Biochemist: The target is the Activator of Hsp90 ATPase homolog 1-like protein from Bacteroidota: MERVKFTSEFICRASPNIVYQFLTDPACLTRWFCDEVDINDQTYTFVWEGSAEIAELIEDKEGVMVRFAWEDADDDDEYLEFSITKSPVTGETIVYVTDFADDDEVDDQRALWESQLQRMKAKMGG

The starting antibody Fv, numbered sequentially along each chain, is: VH: QVQLQQWGAGLLKPSETLSLTCAVYGGSVNIAYWSWIRQPPGKGLEWIGEIAPTGNAYYNPSLKSRVTMSVDTSKNQFSLKVSSVTAADTAVYFCARAQFRRRILQVWGKGTTVTVSS VL: QSVLTQPPSASGTPGQRVSISCSGSSSNFEKMYVWWYQQLPGTAPKLLIFNNNRRPSGVPDRFSGSKSGTSASLAISGLRSEDEADYYCAAYDKSAKRYVFGTGTKVTVL

The two are predicted to dock like this:
């Protein structure tokens, strides 16, 4: 299996600062991404159904981009990144999710992120 | 807190098709990987297959020719069919939800006992 | 189907420590994460340990897991009568795209 990087595009009406808050603030993250999260400095402990996954926030540009490195990543150079920009034409916010997957699982992982980001959009008011 | 409820016919004759359904509560069927696992009486756990968020299914090679899994997003359910059953298919069948990131099967249904008569 | 090997049984008296091994036959096992289930009679398996050595919330700290090379281990310290159950290790084999389960270990409290 080959590990490949992929990026998915997602459009929403919330401002870049609101999207940034939904990607970093524990009160927001628990509304769409995880059941619980604890943040200690740059260490995020996300919990799903009682099982914890630990990531380090390794890049943080307020309103622009956040990058997490999973403690147990398959490869040390893998990451989960959200980048945020605003369409100069429509004024809508564009969120790019960059993640890594086995090449035969990329479509499944895109579908998973699409569903998760639709939940985030709903919680941000559309 | 995701909960799974499962049902289906519990008594079958040889050559019939086993059909089981698992309903998802407190979550969405299209935001996870879902599996079916079976356990014959007095024996260990055997993975049957999983269905991905895309609706694509992946099966245990030993069962692949007889197994079909599907998802119904409108009902928030997923299902298993095993064709041409024999007494060897007698088991408790479980549906399960994989954890978001690591494919750990963490939430399980209560099980459905399936008996194939001789 | 590929299988993880466990001893068929283990036993101890209350307060003792019991360890259960889980071994894989392939080199892929060294790269796999192992988790453990407890299964009480007539019930579904319950997640006890994940990612080799992590406990879900609600699991007592007398349960611990470890993994080294081709072997993983579950330890139960301070053994109690309610720990009498079947225990299974499990993993996801990425190269084969399938789940593998251990053969199971029945723990008896004497």

Structural biologist: Every structure and every shift in binding here is a computational prediction, unconfirmed by measurement.

Biochemist: Does changing VH isoleucine 31 to aspartate reduce affinity for the target?

Structural biologist: No, it raises the predicted affinity. In CDR-H1, isoleucine rests against Ser115 on a target helix. Aspartate hydrogen-bonds to that serine and forms a salt bridge with target Arg119. This polar pairing probably outweighs the loss of a hydrogen bond from VL Tyr33 to the backbone of target Asp72. The mutant becomes the baseline.

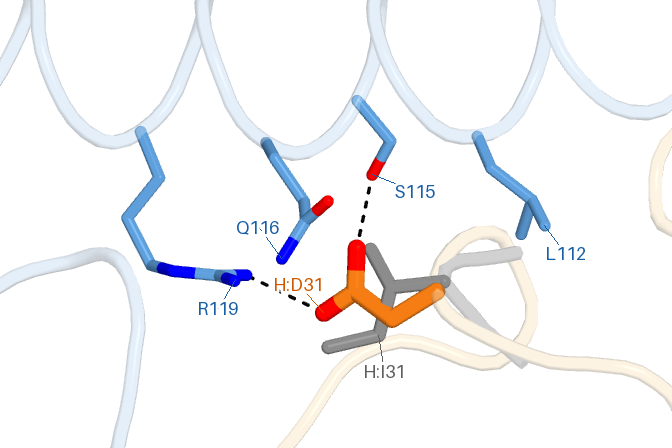
VH isoleucine 31 to aspartate near target Ser115 and Arg119, with the old side chain gray, the new one orange and target residues blue. Only one of the repeated predictions is pictured each time, with dashes for its possible hydrogen bonds; a bond that most other predictions lack is treated as absent in the text.

Biochemist: Where does VH arginine 101 to tryptophan land relative to that baseline?

Structural biologist: Below it in predicted binding, so arginine stays. This CDR-H3 residue forms salt bridges with target Glu53 and Asp72 and lies against Trp70. Tryptophan touches target Trp48 and Glu53 but has no charge to offer the acids, which is the likely cost. Neighboring contacts also shift, and VH Gln99 loses its hydrogen bond to target Glu53.

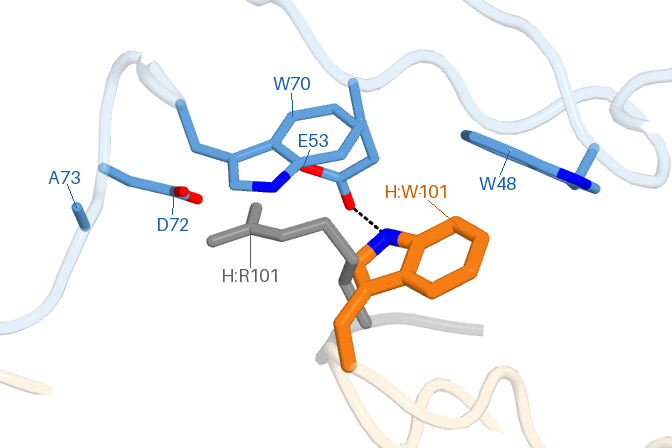
VH arginine 101 to tryptophan, with target Trp48, Glu53, Trp70 and Asp72.

Biochemist: Is VH phenylalanine 100 to methionine expected to increase affinity?

Structural biologist: No, it is expected to stay about level. Phenylalanine reaches from CDR-H3 to target Phe33, Trp48 and Trp113, whereas methionine settles against target Leu112. One nonpolar contact may be standing in for others. The baseline keeps phenylalanine.

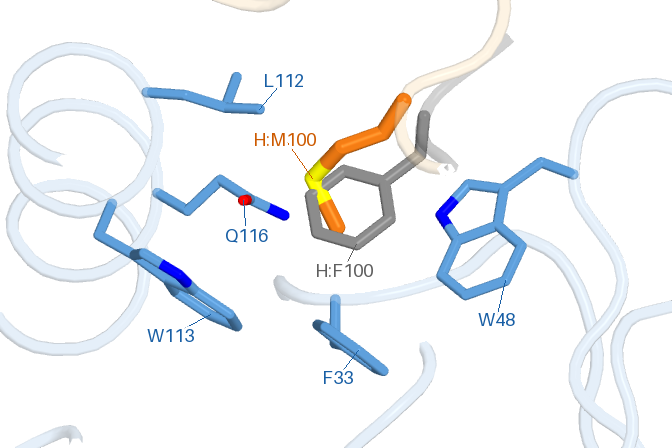
VH phenylalanine 100 to methionine, with target Phe33, Trp48, Leu112 and Trp113.

Biochemist: I'm deciding whether to order VL phenylalanine 50 to methionine. Does it bind better or worse than the baseline?

Structural biologist: Neither; it is predicted to be about the same and is not carried forward. This framework phenylalanine lies against target Ser51 and Ala52. Methionine retains only the serine contact, while VL Lys97 gains a salt bridge with target Asp102. The aromatic ring seems dispensable here.

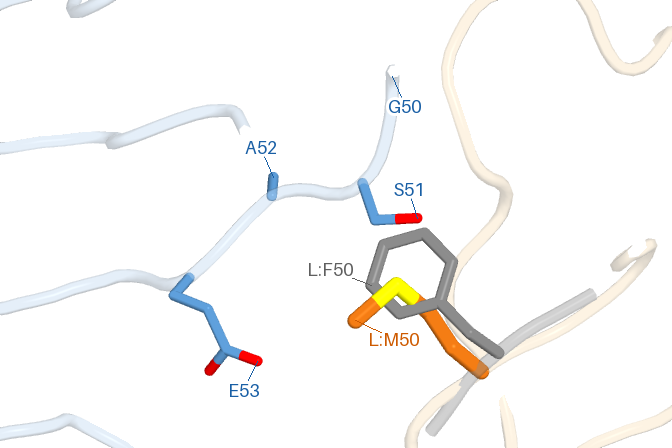
VL phenylalanine 50 to methionine, with target Ser51 and Ala52.

Biochemist: Does VH arginine 97 to asparagine weaken binding?

Structural biologist: No, it leaves the computed affinity much as it is. Arginine, at the base of CDR-H3, forms a salt bridge with target Glu49, and asparagine finds no lasting partner. VH Val2 comes into contact with that glutamate, which may offset the loss. The baseline is unchanged.

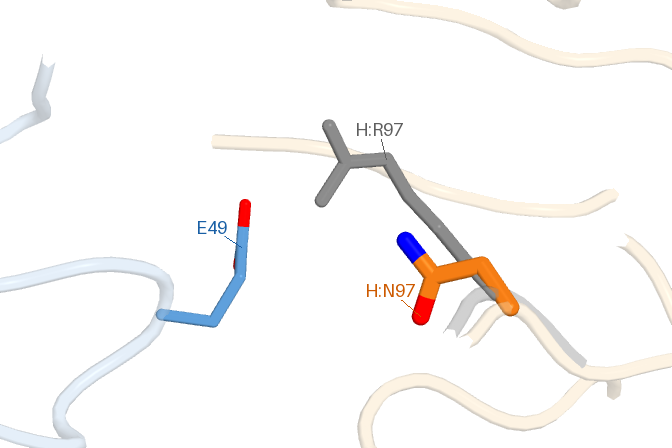
VH arginine 97 to asparagine, with target Glu49.

Biochemist: Where does VL lysine 94 to arginine stand against the baseline?

Structural biologist: Above it in predicted affinity, making this the new baseline. In CDR-L3, either residue forms salt bridges with target Asp74 and Asp102, despite the nearby positive charge of target Arg3. Arginine also fits closely against Asp102, so its broad, flat charged group may suit this acidic patch better. Elsewhere, VL Lys97 gains a salt bridge with target Asp102 and contact with Glu105, and VH Asn56 meets target Asp108.

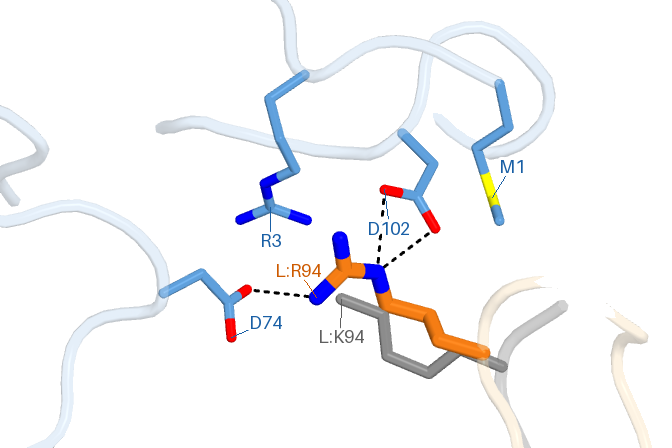
VL lysine 94 to arginine, with target Arg3, Asp74 and Asp102.

Biochemist: Should I expect higher affinity from VH glutamine 106 to methionine?

Structural biologist: No, no real difference is expected. This CDR-H3 glutamine hydrogen-bonds to target Ser51 and the backbone of Glu49. Methionine touches both without those bonds, and VH Gln99 picks up a hydrogen bond to the serine, perhaps compensating. Glutamine stays.

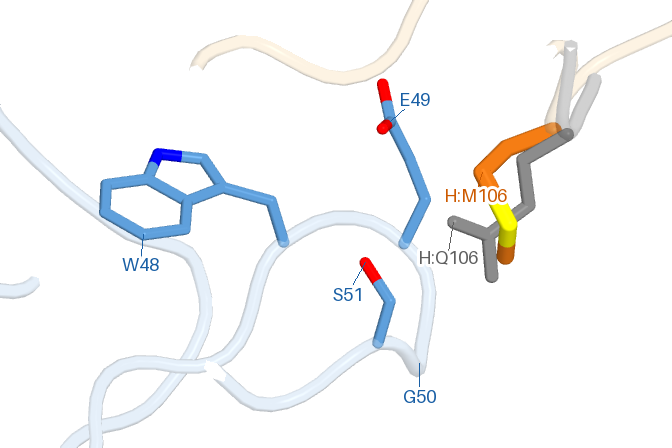
VH glutamine 106 to methionine, with target Glu49 and Ser51.

Biochemist: If I order VL serine 95 to isoleucine, do I get better or worse binding?

Structural biologist: Neither, according to the prediction, so serine remains. Both side chains only graze target Met1 from CDR-L3, which probably leaves the extra hydrophobic bulk little to work with.

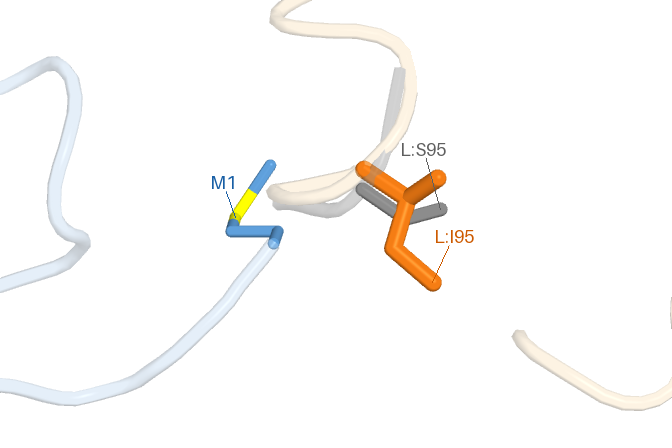
VL serine 95 to isoleucine, with target Met1.

Biochemist: Does VH glutamine 106 to histidine lower affinity?

Structural biologist: No, the modelled affinity holds about steady. Histidine still lies against target Glu49 and hydrogen-bonds to its backbone. The bond to target Ser51 goes, as does the contact between VH Phe100 and target Trp113, apparently at little cost. The baseline again keeps glutamine.

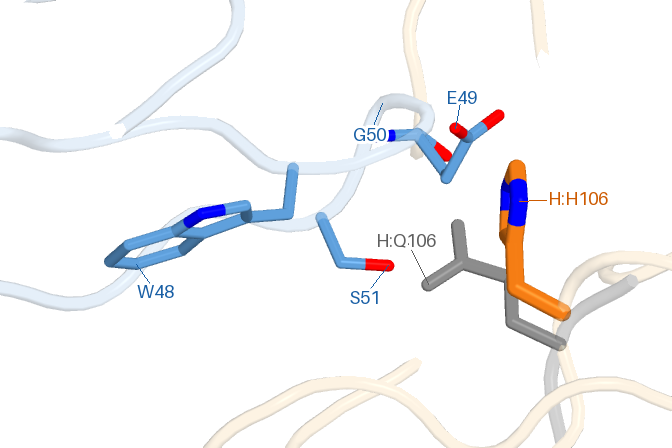
VH glutamine 106 to histidine, with target Glu49 and Ser51.

Biochemist: Where does VH arginine 102 to tyrosine land?

Structural biologist: Below the baseline in predicted binding, and it is set aside. This CDR-H3 arginine forms salt bridges with Asp72 and Asp74 in a target loop and hydrogen-bonds to the Asp72 backbone. Tyrosine lies against target Glu53 and Asp72 and hydrogen-bonds to the latter. The ring's contacts apparently fail to repay what arginine gives up.

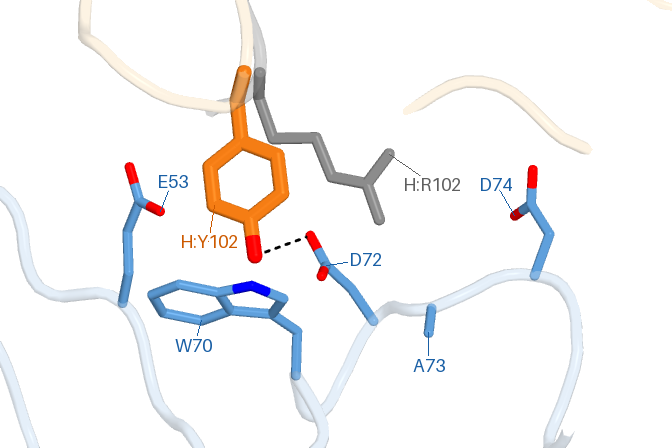
VH arginine 102 to tyrosine, with target Glu53, Asp72 and Asp74.

Biochemist: Is VH arginine 102 to threonine expected to increase affinity?

Structural biologist: Yes, an increase is expected, and this mutant becomes the baseline. Threonine gives up the salt bridges to target Asp72 and Asp74, and instead nestles against Glu53 on a target strand and hydrogen-bonds to it. Tyrosine loses the same bridges, so charge alone cannot explain both results; a small polar residue may simply fit better beside Glu53.

Changes around it may contribute. VH Val2 gains a backbone hydrogen bond to target Glu49, VH Tyr58 bonds to target Asp104, and VH Gln99 meets target Trp48. Meanwhile, VH Phe100 loses contact with target Trp113, and VH Gln106 loses its bond to the target's Glu49 backbone.

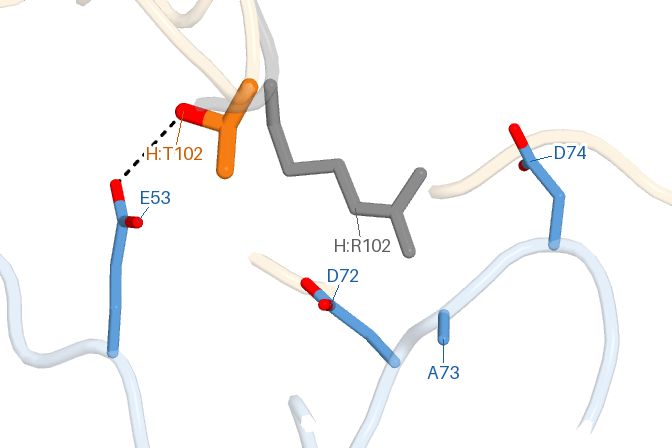
VH arginine 102 to threonine, with target Glu53, Asp72 and Asp74.

Biochemist: I'm considering ordering VL arginine 54 to asparagine. Is it a better or worse binder than this baseline?

Structural biologist: Neither; predicted binding is similar. From CDR-L2, arginine touches target Ile54 and forms a salt bridge with Glu71, while asparagine makes no persistent contact. The contacts don't explain why that loss is tolerated. Arginine is retained.

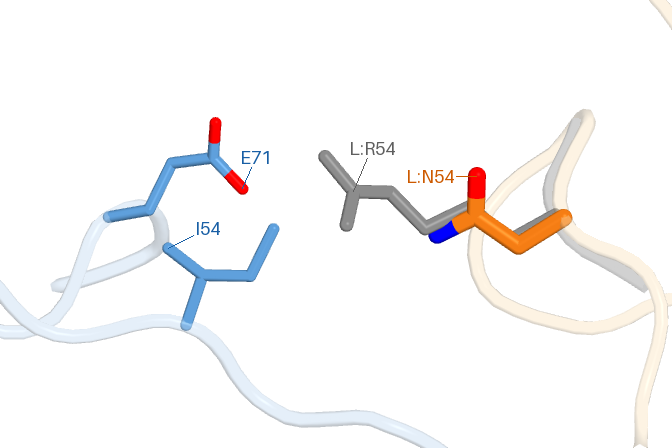
VL arginine 54 to asparagine, with target Ile54 and Glu71.

Biochemist: Does VH arginine 101 to valine reduce affinity?

Structural biologist: Yes, a reduction is predicted, so the baseline stands. Valine keeps contact with target Trp70 and adds Phe33 and Trp48, but the salt bridges to target Glu53 and Asp72 disappear. Among other shifts, VH Gln99 again loses its bond to Glu53, and VH Glu50 comes near the like charge of target Glu105. With both a large and a small hydrophobic replacement faring worse, arginine's charge pairing probably matters here.

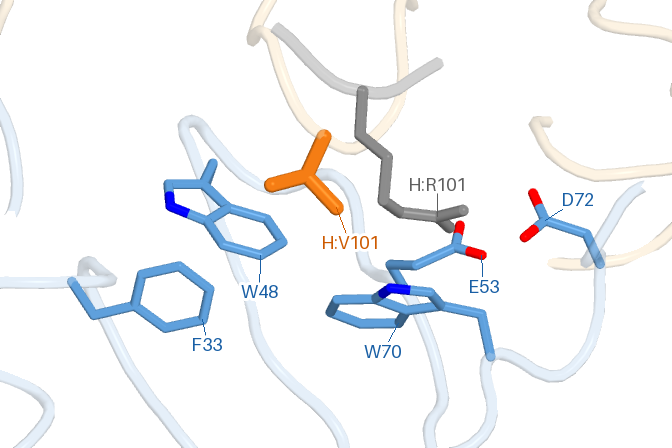
VH arginine 101 to valine, with target Phe33, Trp48, Glu53, Trp70 and Asp72.

Biochemist: How does VH asparagine 30 to serine compare with the baseline?

Structural biologist: On par in the predictions, and it is not adopted. This CDR-H1 asparagine only brushes target Leu112 and Ser115. Serine does likewise and also skims target Ala111, so neither seems to contribute much.

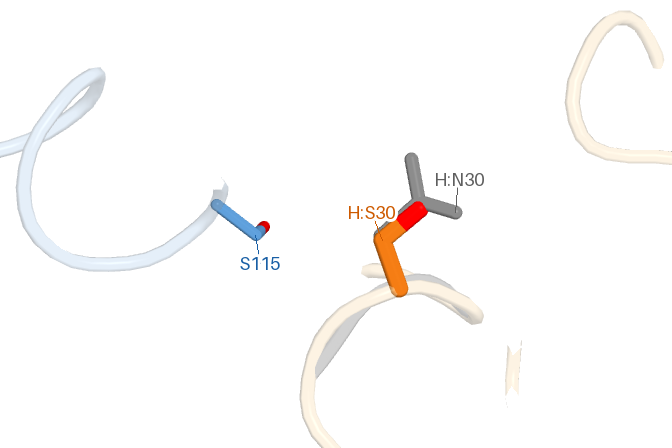
VH asparagine 30 to serine, with target Ser115.

Biochemist: Is tighter binding expected from VH tyrosine 58 to lysine?

Structural biologist: No, binding is expected to be much the same. Tyrosine in CDR-H2 hydrogen-bonds to target Asp104, whereas lysine hardly reaches Asp104 or Glu105. A positive charge near these acids may just balance the lost bond without forming a salt bridge. Tyrosine stays.

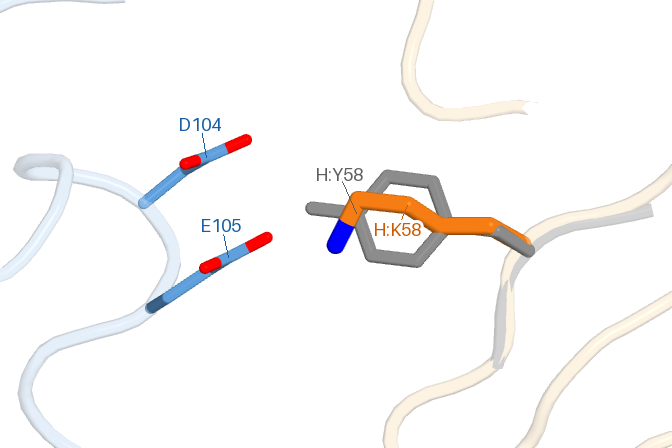
VH tyrosine 58 to lysine, with target Asp104 and Glu105.

Biochemist: Suppose I order VL serine 95 to isoleucine on the present baseline, with VH Thr102. Better or worse?

Structural biologist: Neither; computed binding is again about the same, and serine is kept. Either residue still makes only glancing contact with target Met1.

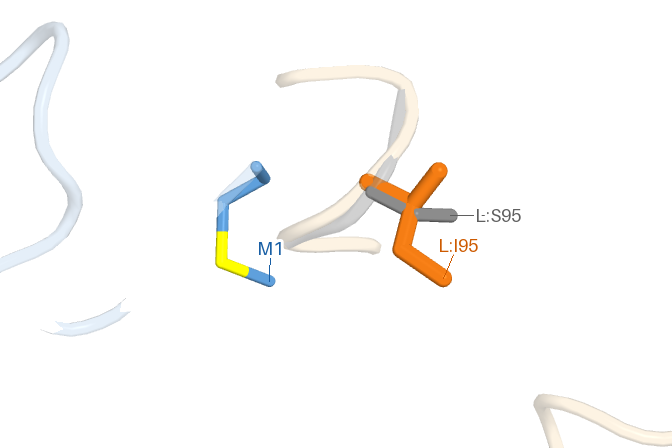
VL serine 95 to isoleucine, shown beside target Met1.

Biochemist: Which design is best overall?

Structural biologist: The one combining VH isoleucine 31 to aspartate, VL lysine 94 to arginine and VH arginine 102 to threonine. It is predicted to bind far better than the start, and its interface is modelled with confidence.

Its sequence is: VH: QVQLQQWGAGLLKPSETLSLTCAVYGGSVNDAYWSWIRQPPGKGLEWIGEIAPTGNAYYNPSLKSRVTMSVDTSKNQFSLKVSSVTAADTAVYFCARAQFRTRILQVWGKGTTVTVSS VL: QSVLTQPPSASGTPGQRVSISCSGSSSNFEKMYVWWYQQLPGTAPKLLIFNNNRRPSGVPDRFSGSKSGTSASLAISGLRSEDEADYYCAAYDRSAKRYVFGTGTKVTVL

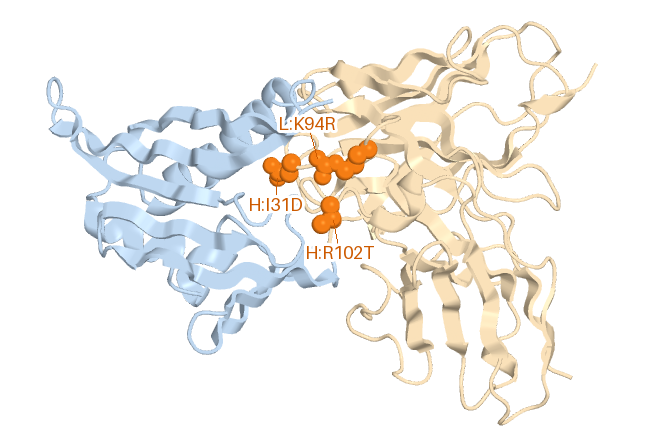
The whole final complex, with the target pale blue, the binder pale orange and side chains that differ from the start as orange spheres.

Biochemist: What does this target want from a binder?

Structural biologist: The predictions favor charges matched locally to a mostly acidic surface. That means arginine at VH 101 for target Glu53 and Asp72, and arginine over lysine at VL 94 for target Asp74 and Asp102. At VH 31 they favor aspartate, facing target Ser115 and the basic Arg119. At VH 102 they favor small, polar threonine against target Glu53, even at the price of salt bridges.

VH Phe100 covers the target's nonpolar Phe33, Trp48 and Leu112, though methionine does about as well in the mutant tried. VH Arg103 and VL Lys97 pair with the acids around target Glu105, while VH Tyr33, Thr54 and Asn56 hold the target helix at Asp108 and Gln109, but no mutant tests those roles.

The predictions argue against hydrophobic replacements at VH 101 and tyrosine at VH 102. They show little to gain from the changes tried at VH 30, 58, 97 and 106 or VL 50, 54 and 95.